User: What is the target, and where does the binder sit?

Target: MEDPGDSRSLRDLVQTAQRIQSEVARIKDELSSKTAEGESGGGLVRCVVSGTGEVLEVCIDPTFPTFGPLENTANRKMLEDLIVGAVNVALARAQELAKQEISQVTGGLPMPPGMFGA

Starting minibinder: QRLSRRDRARFSSALLGFAVYILRERAREKDFPEAYEEFRAIFREALRRGRRSPEDIVIDAIREVFRRFGVEEISERELRRALRRYLRRWRRRQ

Predicted starting complex, target first:
């Protein structure tokens, strides 16, 4: 047995969800051409990622290693830590960019679970 | 507040970058590799225990390393201010 108000409400909900999914897919395509940057160690390592989270570039400042050769394990671990830090900052900024773009399409409503992968 | 596992990992890696930044400015160049290694050990062990905020841990670990290596002590207040300034560059303002 179908309530007229219930049928109309369900159809409106489905149409809205389908429109939002379509706009999110479009935004994901646009985000792949945008970038976000991260740095670590006060600029010793920089990283560029796409708006969708692909790592595009890692740059190590030419003054590294000012503290000795990479054969020294402590210096090598430090560089590895700086790279991880720069990448993680860049990824966090890309995630914020994506959240902001998607929020504008949803009118501020939360993203459905799993739609953008996080 | 509790951060997700991913957000905690990202924040912790940013704090390692701060430690490199501060040690590079304050520690003697010849001591820096050992000072960083000591800092890293203290920081990771305290994080593994999980009872303190990562910000408190990094501050305490840096100050302990400074004490061990004879670096001129920086007040906790000054170090926290430097950390906050560093972290603003880590995140953009809305």
């Amino acid at each position: 047995m179908e309530d007229p108000g219930d049928s109309r409400s369900l159809r409106d909900l489905v149409q809205t969800a389908q429109r939002i999914q379509s706009e999110v897919a479009r935004i994901k395509d646009e985000l792949s051409s945008k970038t976000a940057e991260g740095e670590s160690g006060g600029g010793l390592v920089r990283c560029v990622v796409s708006g969708t989270g692909e790592v595009l570039e890692v740059c190590i400042d030419p003054t590294f290693p000012t503290f000795g050769p990479l054969e020294n394990t402590a210096n090598r671990k430090m560089l590895e830590d700086l790279i991880v830090g720069a990448v993680n900052v860049a990824l966090a900024r890309a995630q914020e960019l994506a959240k902001q773009e998607i929020s504008q399409v949803t009118g501020g409503l939360p993203m459905p679970p799993g739609m953008f992968g996080a | 507040q509790r951060l997700s596992r991913r957000d905690r990992a990202r924040f912790s890696s940013a704090l390692l970058g701060f430690a490199v930044y501060i040690l590079r400015e304050r520690a003697r160049e010849k001591d820096f590799p050992e000072a960083y290694e000591e800092f890293r050990a203290i920081f990771r062990e305290a994080l593994r225990r999980g009872r303190r905020s990562p910000e408190d841990i990094v501050i305490d670990a840096i100050r302990e390393v400074f004490r061990r290596f004879g670096v001129e002590e920086i007040s906790e207040r000054e170090l926290r201010r430097a950390l906050r300034r560093y972290l603003r560059r880590w995140r953009r303002r809305q």

Reply: The target is the nucleoid-associated protein H7X95_02860 from Myxococcia. The site runs along a target helix bearing M78, D81 and N88, and takes in nearby F67 and a loop at G41 and G42. All structures and outcomes here are computed predictions, untested by experiment.

User: Binder R89, in helix 4, forms a salt bridge with target E39 and a backbone hydrogen bond with target R93. Is R89K tolerated?

Reply: Yes, predicted affinity is about unchanged. Lysine keeps only the backbone bond, so the salt bridge seems dispensable. The parent, meaning the best design so far, remains the starting one.

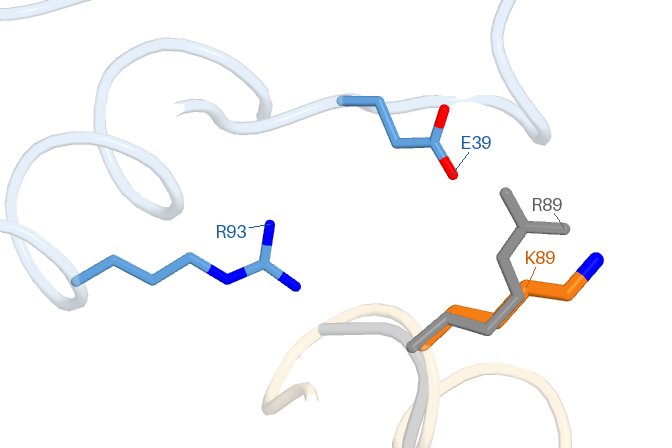
R89K beside target E39 and R93, with the old side chain gray, the new one orange and target residues blue. These views use one predicted model apiece and draw its polar contacts as dashes; some don't hold up in repeat predictions, and the text doesn't count them.

User: Binder K30, in helix 2, has no lasting target contact. Is the K30G variant expected to bind less well than the parent?

Reply: No, comparable binding is expected. Glycine makes no contact either, and the parent stays.

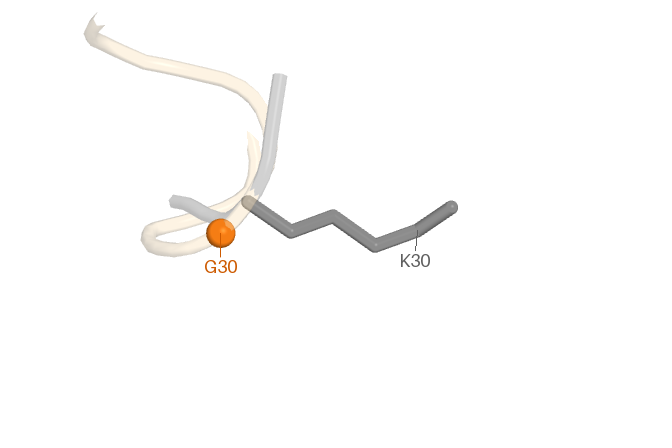
K30G, with no target residue near enough to draw.

User: Binder R6, in helix 1, grazes target Q95. Should R6T go into affinity maturation?

Reply: It is optional, since modelled binding is unaffected, and the parent stands. Threonine loses that marginal contact, while binder R92 gains a backbone hydrogen bond to target R93.

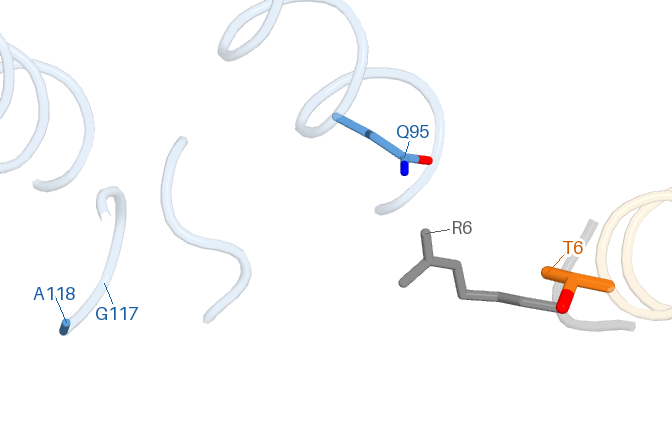
R6T near target Q95, G117 and A118.

User: The next step changes R6 along with binder Y21, which lies against target G41 and G42 from helix 1. Does R6G+Y21Q loosen the hold?

Reply: Yes, the predicted hold is reduced, so both are dropped. No reliable binding arrangement emerges. A flat aromatic ring may cover the glycine loop better than glutamine, but neither replacement is isolated.

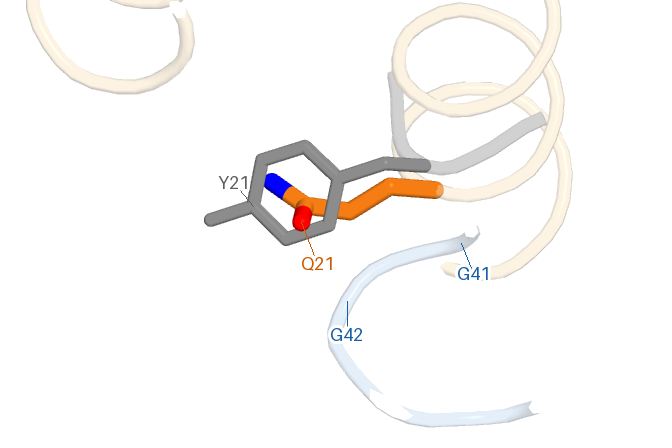
Y21Q beside target G41 and G42.

User: Binder Y36, in helix 2, rests on target M78 and hydrogen-bonds to target D81. Should I expect Y36T to boost binding?

Reply: No, expect a decline, so the parent keeps Y36. The variant cannot be placed with confidence. Threonine has a hydroxyl too, but is probably too short to reach the aspartate or cover the methionine.

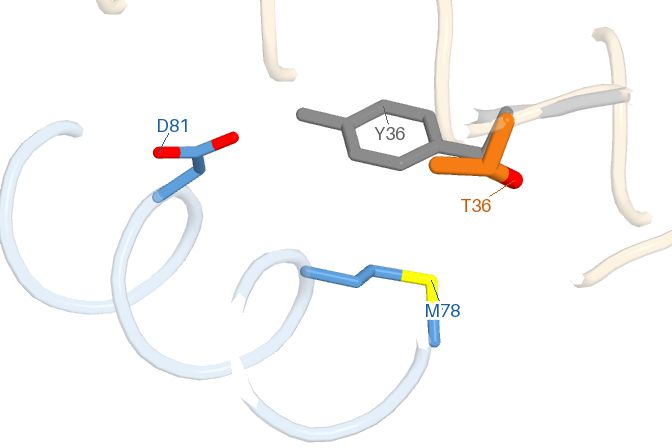
Y36T laid onto the parent's pose, beside target M78 and D81.

User: In binder helix 2, E29 brushes target T66 and E37 sits against target A74. Does E29P+E37M weaken or strengthen binding?

Reply: It strengthens predicted binding and becomes the parent. P29 has no stable contact, while M37 lies against target A74 and K77. Methionine plausibly suits alanine and the lysine's carbon stem, though proline might also help by stiffening the backbone. The credit cannot be divided.

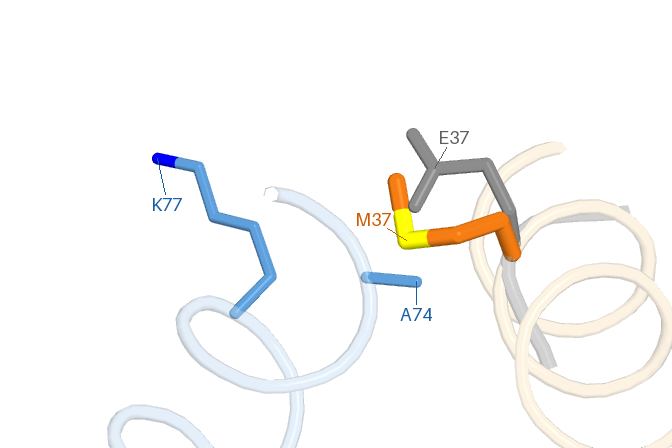
E37M beside target A74 and K77.

User: Near the peripheral R6, binder R10 in helix 1 lies along target N88, L91 and A92 and hydrogen-bonds to target Q95. Is R6G+R10I tolerated?

Reply: No, predicted affinity falls, and the pair is dropped. G6 makes no contact and I10 only skims target N88. Binder S13 loses its hydrogen bond to target N88, binder L16 its packing against target D81, and binder R93 its backbone bond to target R93. Losing arginine's reach, loosening the helix with glycine, or both could be responsible.

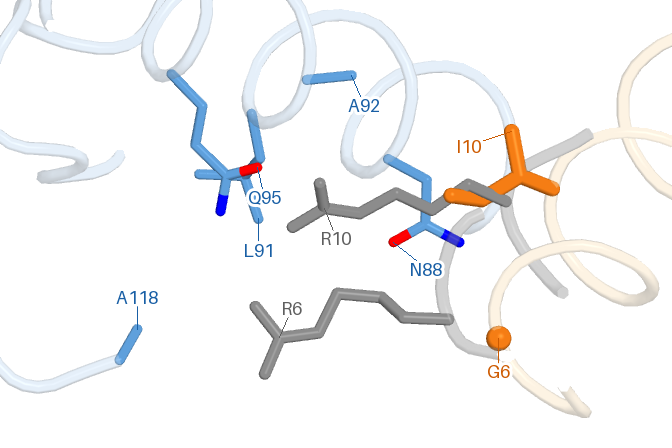
R6G+R10I near target N88, L91, A92 and Q95.

User: Binder F32, in helix 2, presses against target F67 and M78. Would one expect the F32V variant to bind less well than the parent?

Reply: No, it is predicted to bind far better, making this the new parent. Valine keeps both partners, and binder P33 now meets target F67 and A74, although binder R24 loses its hydrogen bond to target T63. The smaller hydrophobic side chain may let the helix settle closer.

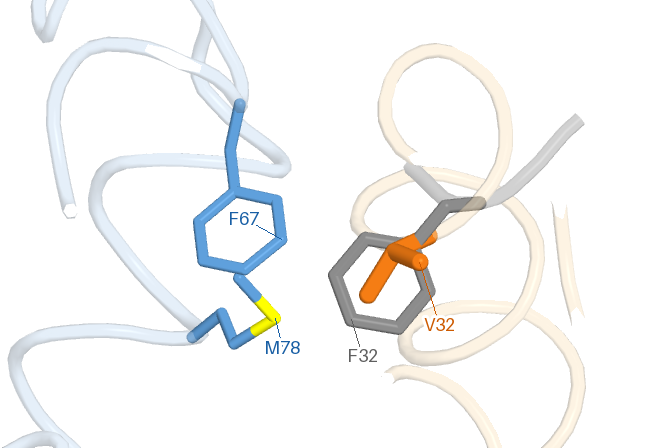
F32V beside target F67 and M78.

User: Binder K30 is still clear of the target. Should K30G go into maturation on this parent?

Reply: It is optional, as computed binding holds level, and K30 stays. Glycine again touches nothing on the target.

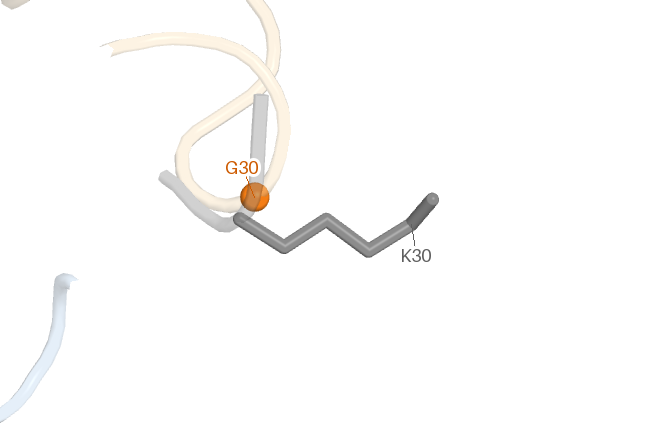
K30G, with no target residue in drawing range.

User: Binder R10 retains its contacts from target N88 to Q95, and S13, a turn along, hydrogen-bonds to target N88. Does R10V+S13H reduce the hold?

Reply: No, the modelled hold is about the same, and the parent stands. Both hydrogen bonds go, but V10 rests against target N88 and H13 against target V84 and G85. The new packing may offset the loss.

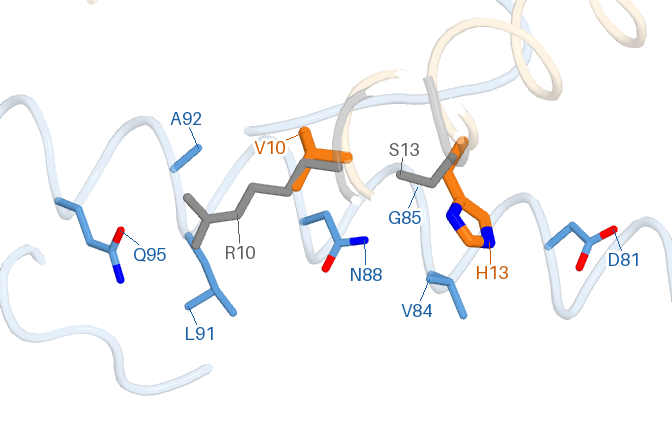
R10V+S13H near target V84, G85, N88 and Q95.

User: Binder R6 still just reaches target Q95. Should I expect a boost from R6D?

Reply: No, expect no change, so R6 stays. Aspartate makes no lasting contact, and binder R24 regains its bond to target T63. Charge seems unimportant at this edge.

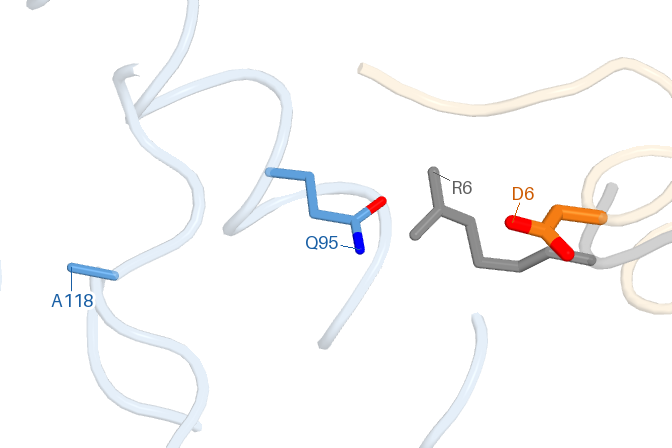
R6D near target Q95 and A118.

User: Binder L16, in helix 1, now only grazes target D81. Does L16G weaken or strengthen binding?

Reply: Neither; predicted binding is steady, and the parent is kept. Glycine loses the contact, while binder E34 meets target A74. Leucine probably gains little from brushing a charged group.

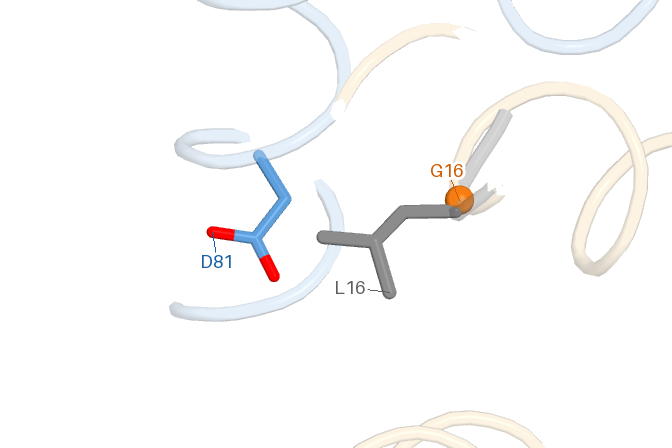
L16G beside target D81.

User: Binder V20, in helix 1, nestles among target G41, M78 and L82, while binder V32 meets target F67 and M78. Is V20T+V32A tolerated?

Reply: No, predicted affinity drops sharply, so both valines stay. T20 keeps target M78 and L82, A32 keeps only target F67, and the bond from binder S13 to target N88 goes, although that from binder R24 to target T63 returns. A hydroxyl in a greasy patch and a gap left by alanine could each be costly, but this step cannot separate them.

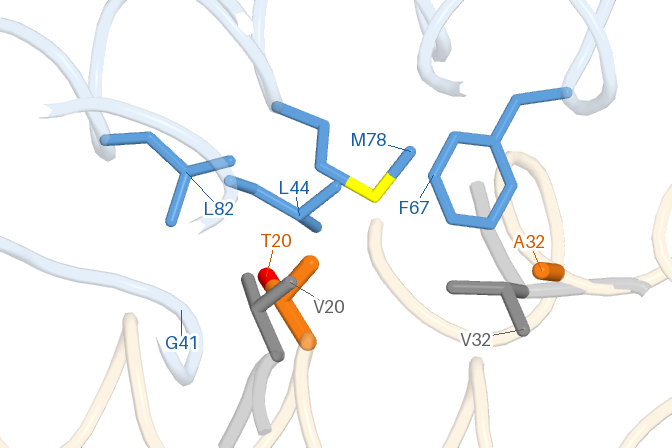
V20T+V32A among target G41, L44, F67, M78 and L82.

User: Binder W90, in helix 4, leans on target V89. Is the W90L variant predicted to bind less well than the parent?

Reply: No, it is expected to bind better, and becomes the parent. Leucine keeps target V89, adds target E39 and makes a backbone hydrogen bond to target R93. Less bulk may allow a closer fit.

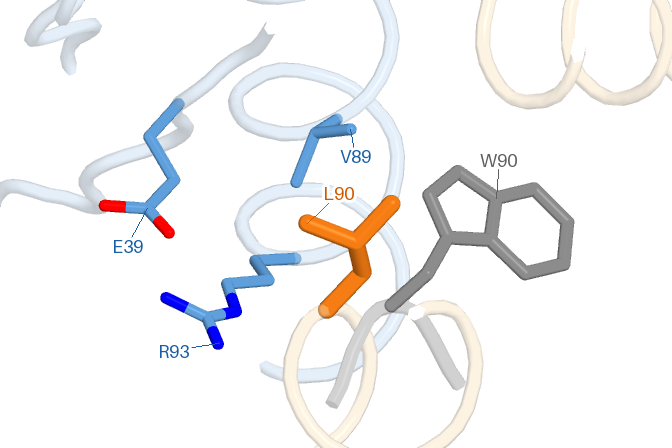
W90L beside target E39, V89 and R93.

User: Binder R6 remains in glancing contact with target Q95. Should R6Q go into maturation?

Reply: It is optional, with predicted binding unaffected, and is not carried forward. Glutamine brushes the same residue, and binder R40 gains contact with target K77 to no evident benefit.

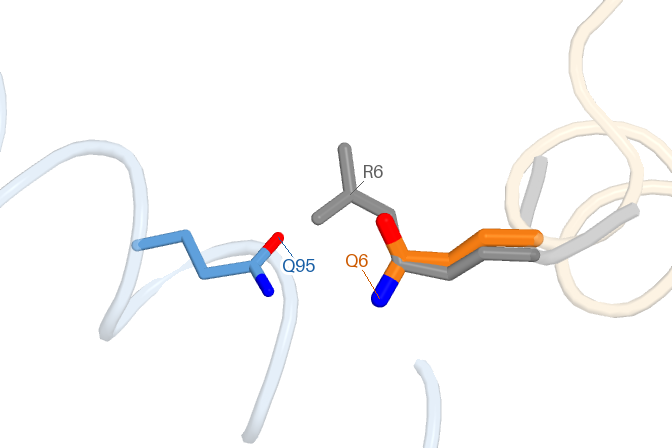
R6Q beside target Q95.

User: Binder I57, in helix 3, lies off the interface. Does I57A reduce the hold?

Reply: No, the computed hold is similar, probably because alanine is also out of contact. The parent stays.

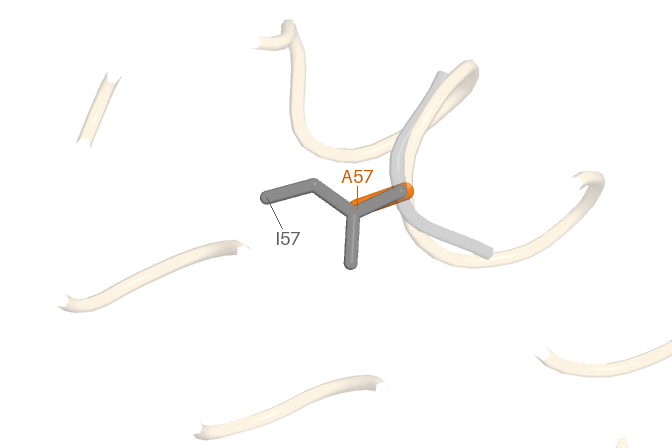
I57A, with no target residue close enough to show.

User: Neither binder K30 nor R52, in a binder loop, engages the target. Should I expect K30G+R52L to boost binding?

Reply: No, expect no change, so neither is kept. Both remain out of contact. Binder R40 gains packing against target K77 and binder L16 loses it against target D81, with no apparent net effect.

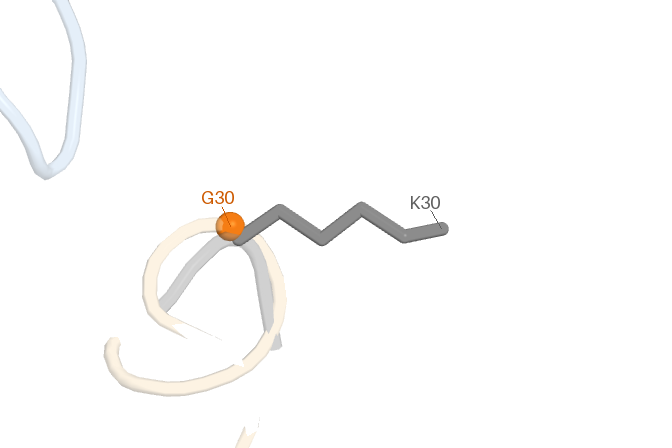
K30G, without any target residue near enough to appear.

User: Which design is best overall?

Reply: The one carrying E29P+F32V+E37M+W90L, which has a confidently modelled interface and is predicted to bind far better than the start.

Final sequence: QRLSRRDRARFSSALLGFAVYILRERARPKDVPEAYMEFRAIFREALRRGRRSPEDIVIDAIREVFRRFGVEEISERELRRALRRYLRRLRRRQ

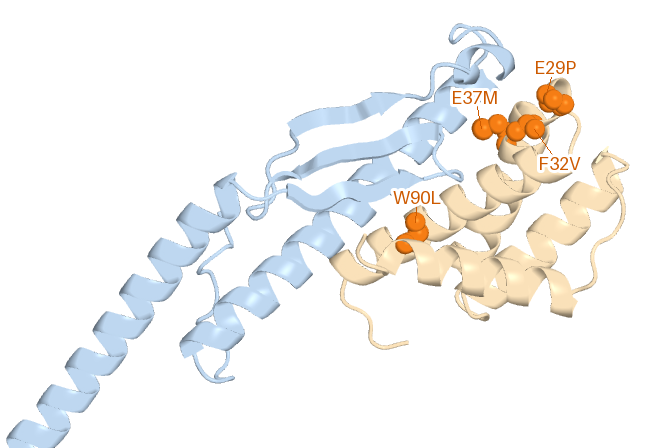
The final complex, with the target pale blue, the binder pale orange and side chains that differ from the start as orange spheres.

User: What does this target want from a binder?

Reply: The predictions favor compact hydrophobic side chains, binder V20 and V32, against the target patch of F67, M78 and L82, and leucine at binder position 90 against target V89. They favor keeping binder Y36 to span target M78 and D81. Binder Y21 over the glycine loop and binder M37 alongside P29 also look useful, though, as with V20, the evidence comes from paired replacements. Near target N88, either hydrogen bonding from binder R10 and S13 or packing from V10 and H13 serves.

The predictions argue against bulky aromatics at binder positions 32 and 90, threonine at 36, both pairs containing R6G, and especially making the central valines smaller and more polar with V20T+V32A. The replacements tried away from the interface, at binder positions 30, 52 and 57, offer no predicted gain.